A minibinder against phosphoglycerate mutase

A tyrosine on a surface loop marks this site on phosphoglycerate mutase from Actinomycetota, its aromatic ring set among basic and acidic side chains. The binder is a 63-residue miniprotein with three helices.

Target sequence: MTAGCTRKVPSKQLVLIRHAKSAYPVGVGDHERPLNKRGVRDGAAVGRWLAKSGLMNLKISVVVSSARRTQETWALINGEGIDVIARTEPWLYEASQQTILEVIRATPLEVEVLVIIAHNPGLEDVAVTIATNRESSSYLLLTEKYPTSGVTVFEVVEWSTLAADSALLTEFSVPRG

Starting binder: SLRREVRKLMYRAYSRDLRPELPPIPDPDGEDQGDPDPFVDTLSEAELAEYAAAYRALLAANQ

Computed backbone of the complex, before any changes:
């Protein structure tokens, strides 16, 4: 928790996660590429990070792209004691930033934490576009590279109106196992 | 930056199972063909320009 900060209530939290590192096996189509050995360790590390964050104790919705690598990343996260049922959303595979924003904007009002597990470039484009604090060091690093297993957390006023320059980037973490 | 653009082009091509006629990307972990993320970090500006041109042409040809 950031020391000395008082948050206004209610605050919604958007968590964007790029899937963990994947393999490129010969003869396997992109949608079916699995995680590699490093990705398995890193996906578990993301899970441990989320478990310690306290975010998973709130009213949470988890939405995951249909690709094998995003599904495996979620399975590793969930295996760290999270015990949340995620929704698989095929439209997140190869999604543009606009499609990802539409998925976010459709989130029910009562959801306090939304986790999206998806792909670049759409995911990083959303993160760069929505951030308000564009002079922060976290933002500048984000604009250069959103790596695999990268996690951004944003404070969001309302799901349905999320737009450019409308969410505060509060964390950028890259857990590694 | 040009490095970020090259990554984006490579992601788009790979998601459509498209590959240009360029040398195979080395994989220091030895698991299979190389991962574009760390590979792009190793490229010089001249190499980035070459990769950008190749991937742009590939994507344009396969719209």
């Amino acid at each position: 928790m950031t020391a000395g900060c008082t948050r206004k209530v209610p605050s919604k939290q958007l968590v964007l996660i790029r899937h963990a590192k994947s393999a490129y096996p010969v003869g396997v189509g992109d949608h079916e590429r699995p995680l590699n050995k490093r990705g398995v360790r890193d996906g578990a590390a993301v899970g441990r990070w989320l478990a310690k964050s306290g975010l998973m104790n709130l009213k949470i919705s988890v939405v995951v792209s249909s690709a094998r690598r995003t599904q495996e990343t979620w399975a590793l996260i969930n295996g760290e004691g999270i015990d949340v049922i995620a929704r698989t959303e095929p439209w997140l595979y190869e999604a543009s930033q606009q499609t990802i924003l539409e998925v976010i904007r459709a989130t029910p009002l009562e959801v306090e934490v939304l986790v999206i597990i998806a792909h670049n470039p759409g995911l990083e484009d959303v993160a760069v576009t929505i951030a308000t604090n564009r002079e922060s060091s976290s933002y500048l690093l984000l604009t250069e590279k959103y790596p695999t297993s990268g996690v951004t957390v944003f404070e969001v006023v309302e799901w349905s109106t999320l737009a450019a320059d409308s969410a505060l980037l509060t964390e950028f973490s890259v857990p590694r196992g | 930056s040009l490095r970020r653009e090259v990554r984006k082009l490579m992601y788009r091509a790979y998601s459509r199972d498209l590959r240009p006629e360029l040398p195979p990307i080395p994989d220091p972990d030895g698991e299979d063909q190389g991962d574009p993320d760390p590979f792009v970090d190793t490229l010089s500006e001249a190499e980035l320009a070459e990769y950008a041109a190749a991937y742009r042409a590939l994507l344009a040809a396969n719209q």

All structures and effects on binding here are a model's predictions, presumably reasonable but never measured. Each mutant is made from and compared with the parent, the best design so far. Mutations are always in the binder.

1. Glu31Gln and Asp35Ala remove two negative charges from the binder's long loop. The parent has no reliable placement on the target, so neither residue has a known partner. Carrying both mutations, the binder is predicted to interact more weakly. It also lacks a reliable placement, leaving no contacts to explain the loss.

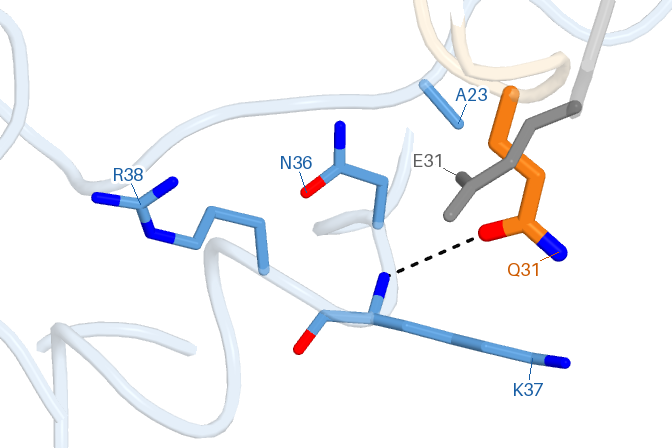
Glu31Gln near target Ala23, Asn36, Lys37 and Arg38, with the old side chain gray, the new one orange and target residues blue. Each close-up shows one of several predicted models, with close polar atoms joined by dashes; the text follows the consensus of the predictions, so the two can differ.

2. Glu31Asp and Asp32Gly shorten one acid and remove its neighbor in the same unplaced loop. The predicted verdict is roughly neutral, and the parent stays. The mutant does take up a defined position: Asp31 lies against target Ala23 and Asn36, hydrogen-bonds to Asn36 and pairs backbone to backbone with Tyr24, while Gly32 grazes target Tyr24, Pro25 and Val26. Plausible contacts alone need not improve a design.

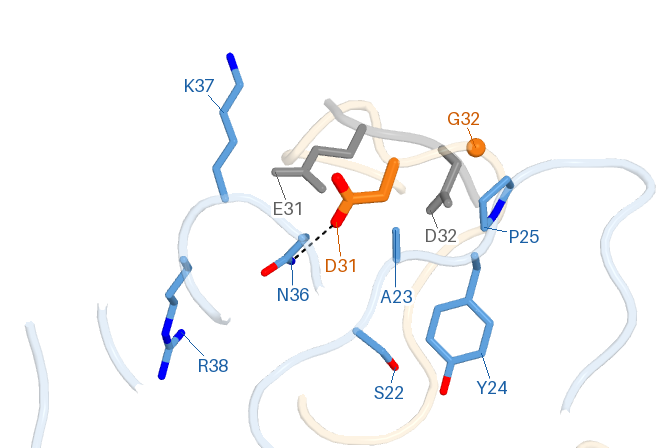
Glu31Asp and Asp32Gly beside target Ala23, Tyr24, Pro25 and Asn36.

3. Tyr11Gln replaces a ring in helix 1, with no assignable partner, by a flexible amide. Following this mutation, the binder is expected to bind about as tightly as the parent, which is retained. Its position on the target remains uncertain.

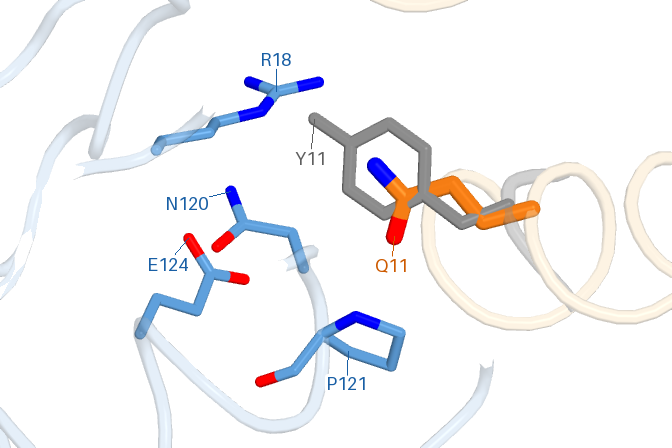
Tyr11Gln near target Arg18, Asn120, Pro121 and Glu124.

4. Tyr11Trp exchanges the same ring for a larger one. In the prediction, this mutant looks like a large improvement, and it becomes the parent. The binder now has a defined position, with Trp11 resting against target Asn120, Pro121 and Glu124. The broad indole probably covers the proline and its neighbors in a way that neither tyrosine nor glutamine can.

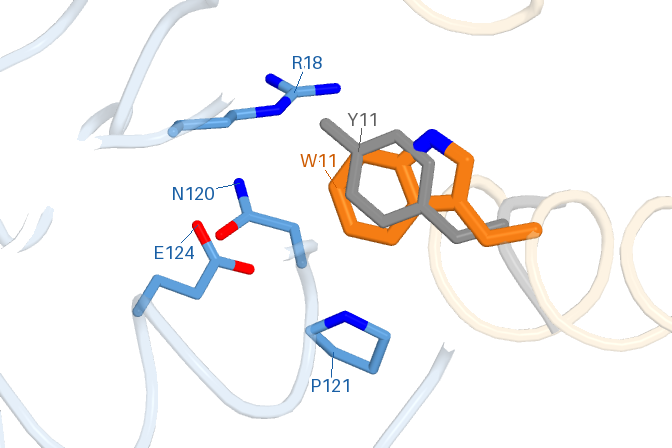
Tyr11Trp near target Arg18, Asn120, Pro121 and Glu124.

5. Tyr14Leu changes a helix 1 residue lying against target Tyr24, and Ala54Lys a helix 3 residue with no lasting target contact. With both, the modelled interaction is stronger, and the pair is carried forward. Leu14 still meets Tyr24, and Lys54 finds no partner. Elsewhere, binder Arg7 gains a hydrogen bond to the backbone of target Glu144, and binder Glu31 reaches target Lys37. Leucine may fit the ring more comfortably, but neither mutation is tested alone.

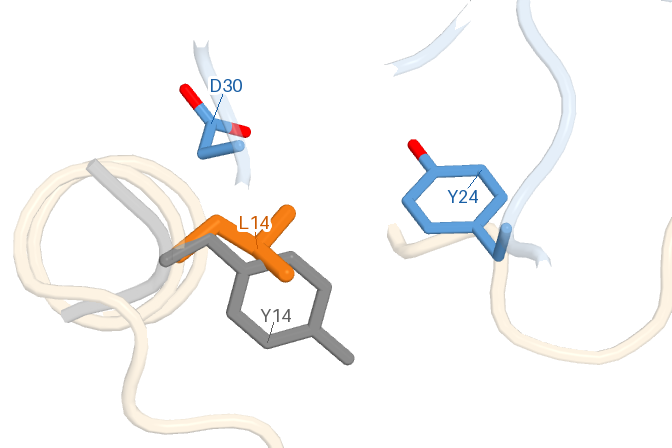
Tyr14Leu beside target Tyr24 and Asp30.

6. Trp11Gln replaces the indole on target Asn120, Pro121 and Glu124, while Glu31Asp shortens a residue lying along target Asn36, Lys37 and Arg38. The computed verdict is strongly destabilizing for binding. Gln11 touches only Pro121, and Asp31 keeps just a backbone hydrogen bond to Asn36 and contact with Arg38. Binder Arg7 also comes near the like charge of target Lys145. Lost packing at either mutated position could account for the result.

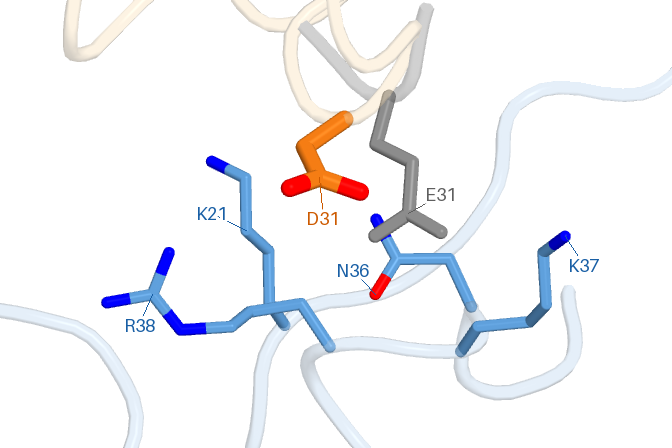
Glu31Asp among target Lys21, Asn36, Lys37 and Arg38.

7. Glu31Ser trims the side chain along target Asn36 to Arg38, and Gly34Val enlarges a loop residue that brushes target Tyr24. Following these mutations, the binder is expected to bind far less tightly. It can no longer be placed reliably. Serine's short reach or valine's restriction of the backbone may be responsible.

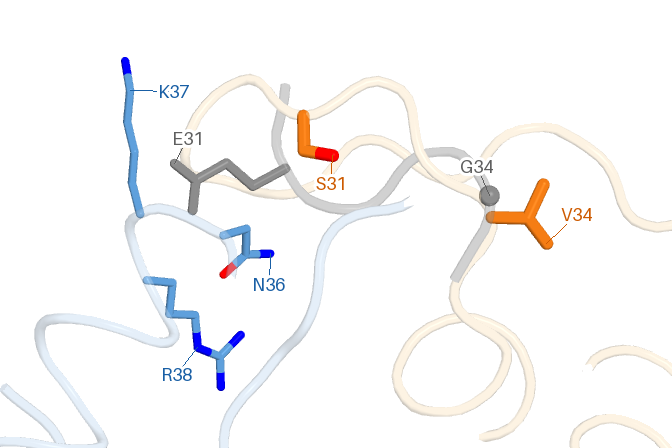
Glu31Ser and Gly34Val with target Asn36, Lys37 and Arg38.

8. Asp32Glu lengthens, by one methylene, a loop acid that forms a salt bridge with target Lys21. As modelled, the mutant looks like a step backward. Glu32 pairs with target Arg38 instead, and binder Pro36 leaves target Tyr24. Since the charge is unchanged, the extra length probably suits the loop's geometry less well.

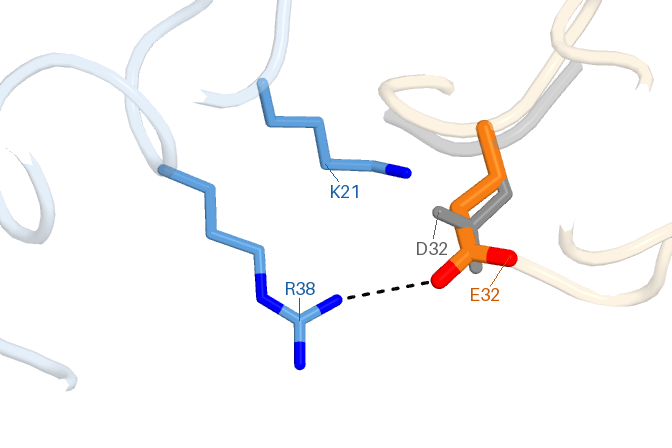
Asp32Glu with target Lys21 and Arg38.

9. Asp32Glu again alters the partner of target Lys21, now alongside Ala49Glu at a helix 3 position with no steady contact. Carrying the pair, the binder forms a weaker predicted interaction. Glu49 has no partner, and this time Glu32 keeps the bridge to Lys21. A change of partner therefore cannot explain both results; the longer side chain may simply cost more to hold in place.

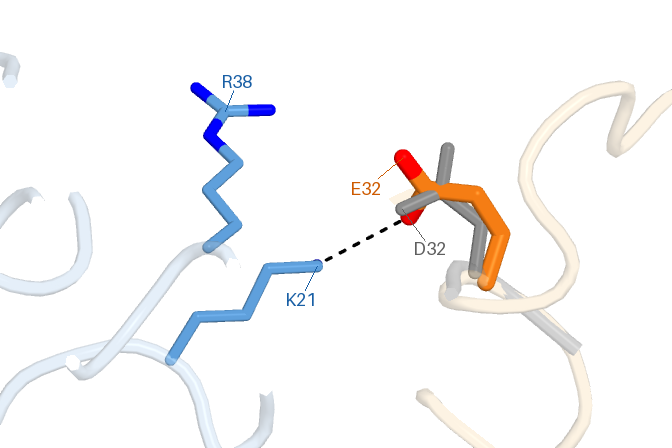
Asp32Glu in the double mutant, with target Lys21 and Arg38.

10. Lys8Asn alters a helix 1 residue that lies across target Pro121 and forms a salt bridge with Asp125. The mutation is computed to be strongly destabilizing for binding. Asn8 still touches Pro121, but the bridge is gone, and binder Trp11 loses contact with target Glu124. Lysine's length and charge probably both engage the acid and help seat the tryptophan one helical turn away.

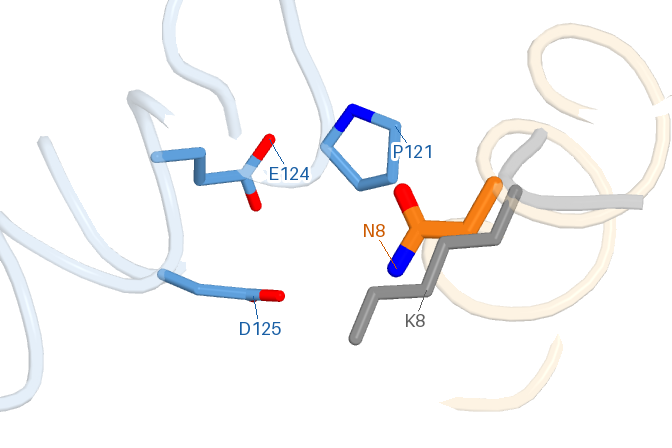
Lys8Asn beside target Pro121, Glu124 and Asp125.

11. Asp37Glu and Pro38Ala fall in helix 2, where Asp37 bridges to target Arg18 and touches Lys145, and Pro38 skims target Lys21. Following these mutations, the binder is predicted to bind more tightly, and it becomes the parent. Glu37 forms salt bridges with both Arg18 and Lys145, while Ala38 makes no lasting contact. Binder Glu31 gives up its packing against target Asn36 and Lys37 and its hydrogen bond to the Arg38 backbone. Glutamate's reach plausibly helps, though removing the proline may also matter.

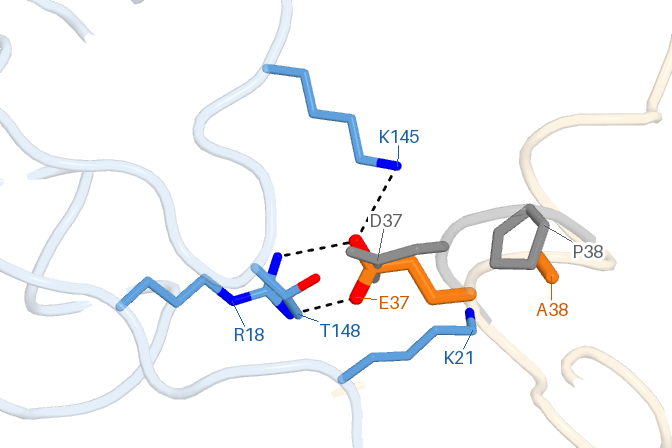
Asp37Glu and Pro38Ala with target Arg18, Lys21, Lys145 and Thr148.

12. Arg19Glu reverses the charge of a loop residue that hydrogen-bonds to the backbone of target Pro25 and Val28, close to the like charge of target Arg33. In the model, the mutant looks like a large step backward. Glu19 makes no sustained contact. Backbone carbonyls need hydrogen-bond donors, which glutamate lacks, and those bonds apparently outweigh any repulsion from Arg33.

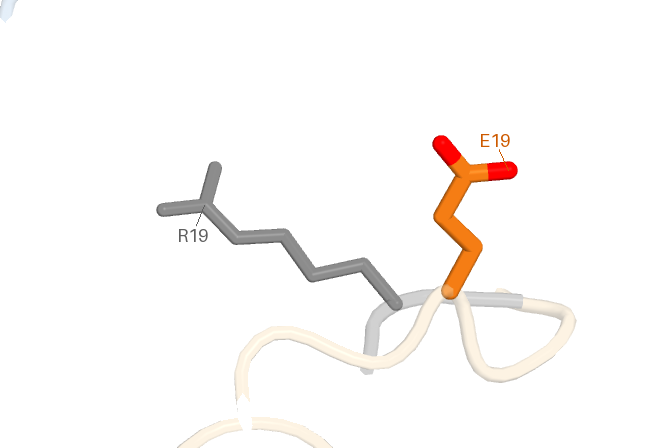
Arg19Glu, with the old binder laid onto the new pose and no target residue close enough to draw.

13. Glu31Asp shortens a residue now engaging target Asn36, Arg38 and Arg41, and Glu37Arg reverses the charge paired with target Arg18 and Lys145. With these mutations, the computed interaction is far weaker. No dependable binding position remains. An arginine between two cations is a likely cause, although its effect is not isolated.

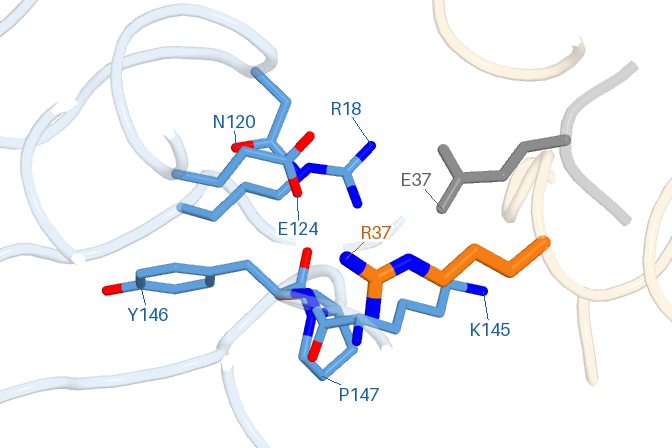
Glu37Arg, laid onto the parent's pose, near target Arg18, Asn120, Glu124 and Lys145.

14. Leu14Tyr restores a ring beside target Tyr24, and Glu31Leu removes the acid bridging to target Arg41. The predicted verdict is destabilizing for binding. Tyr14 keeps the Tyr24 contact, but Leu31 has no partner. Binder Arg7 and Asp32 lose their bonds to target Glu144 and Lys21 respectively, while binder Arg19 shifts away from target Arg33 and onto Tyr24. A nonpolar residue at position 31 may loosen the loop from this basic surface, though the two mutations cannot be separated here.

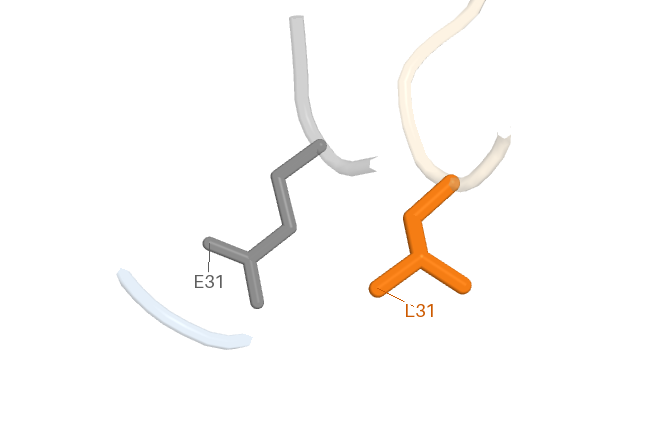
Glu31Leu, with the old binder laid onto the new pose and no target residue near enough to draw.

15. Asp41Glu lengthens a helix 2 acid that pairs with target Lys145. For predicted binding, the mutant looks like a wash, and the parent stays. Glu41 only grazes Lys145, and binder Glu37 no longer packs against that lysine. The bridge from position 41 seems dispensable, perhaps because Glu37 still supplies a countercharge.

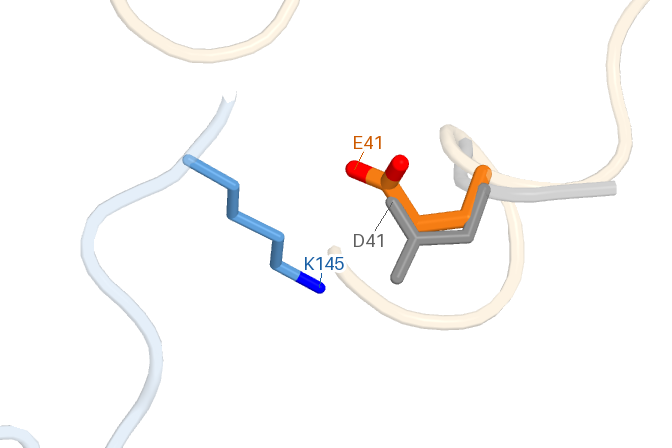
Asp41Glu beside target Lys145.

16. Leu14Tyr and Ser15Ala alter helix 1 residues resting on target Tyr24 and Glu94 respectively. Following both mutations, the binder is expected to bind about as tightly as the parent, which is kept. Both contacts persist. Unless opposing effects cancel, the serine hydroxyl adds little and position 14 accepts either side chain, a caution against crediting leucine alone for mutant 5.

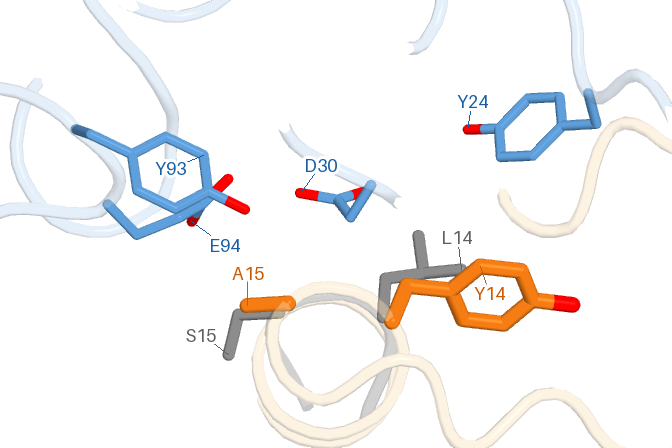
Ser15Ala and Leu14Tyr with target Tyr24, Asp30, Tyr93 and Glu94.

17. Leu14Tyr, next to target Tyr24, now accompanies Asp32Gly, which removes an acid paired with target Lys21. Carrying these, the binder forms a weaker modelled interaction. Tyr14 stays on Tyr24, Gly32 has no partner, and binder Glu31 lets go of target Asn36 and Arg38. Binder Arg19 again moves onto target Tyr24, and binder Arg4 gains packing against target Glu124. Since mutant 16 tolerates Tyr14, a looser, less acidic loop is the likelier cause.

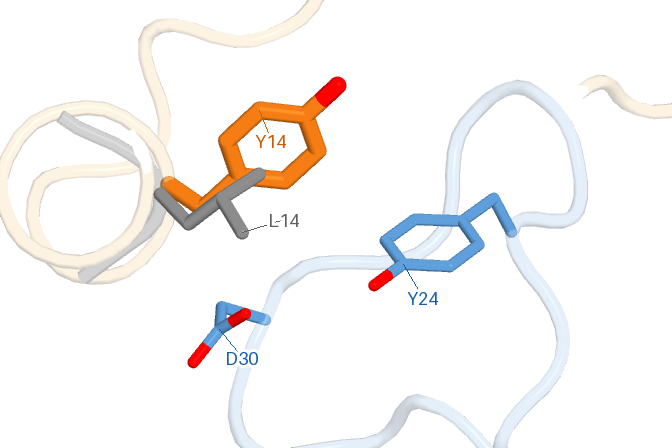
Leu14Tyr beside target Tyr24 and Asp30.

18. Arg7Tyr replaces a helix 1 residue that bonds to the backbone of target Glu144 and lies against Lys145, while Asp32Tyr replaces the acid paired with target Lys21. The computed verdict is strongly destabilizing for binding. Tyr7 touches Lys145 without the backbone bond. Tyr32 rests on Lys21 and hydrogen-bonds to target Arg38, against which binder Glu31 no longer packs. The rings apparently fail to repay the lost hydrogen bond and salt bridge, though each one's share is unknown.

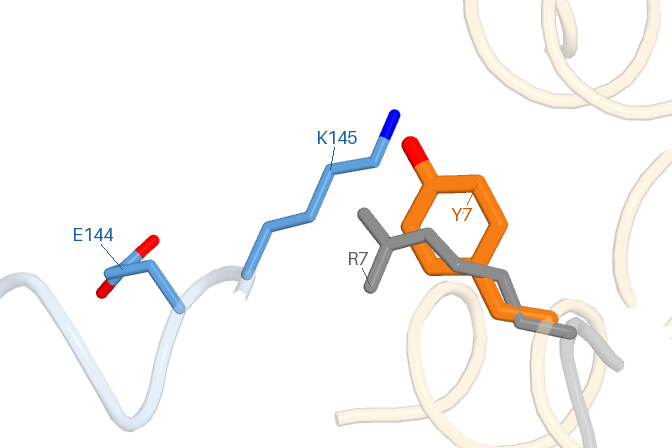
Arg7Tyr beside target Glu144 and Lys145.

19. Arg7Glu reverses the charge beside target Glu144 and Lys145, and Asp35Phe replaces a loop acid that bridges to target Lys21 and touches Tyr24. Following these mutations, the binder is predicted to bind far less tightly. It has no reliable position, so contacts cannot show whether the missing donor or the missing acid matters more.

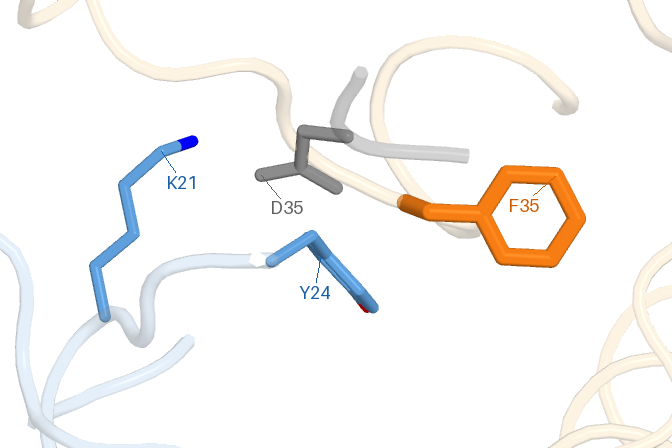
Asp35Phe near target Lys21 and Tyr24.

The best design overall is mutant 11, which carries Tyr11Trp, Tyr14Leu, Asp37Glu, Pro38Ala and Ala54Lys. It is predicted to bind far better than the starting design, and its interface is modelled with confidence.

Final binder: SLRREVRKLMWRALSRDLRPELPPIPDPDGEDQGDPEAFVDTLSEAELAEYAAKYRALLAANQ

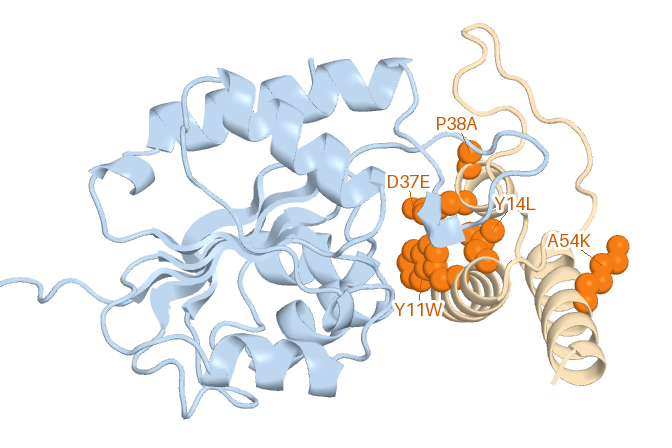
The final complex, with the target pale blue, the binder pale orange and side chains that differ from the start as orange spheres.

Against this target, the predictions favor a helix that presents a large aromatic side chain alongside long basic ones. The clearest evidence, from single mutations, supports binder Trp11 over target Pro121 and binder Lys8 paired with target Asp125, together with Arg19 in the following loop as a donor to the target backbone. Binder Arg7 also bonds to target backbone, and binder Arg4, never mutated, bridges to target Glu124 and Asp125.

Facing the target's basic residues, the predictions favor acids of suitable length: aspartate at binder position 32 for target Lys21 and, on the evidence of paired mutations only, binder Asp35 for the same lysine, Glu31 for target Arg41 and Glu37 for target Arg18 and Lys145. Binder positions 14, 15 and 41 appear more forgiving. The predictions disfavor shrinking the tryptophan, removing or reversing the basic side chains at 7, 8 and 19, lengthening Asp32, and trading the acids at 31, 32, 35 and 37 for nonpolar or positive residues.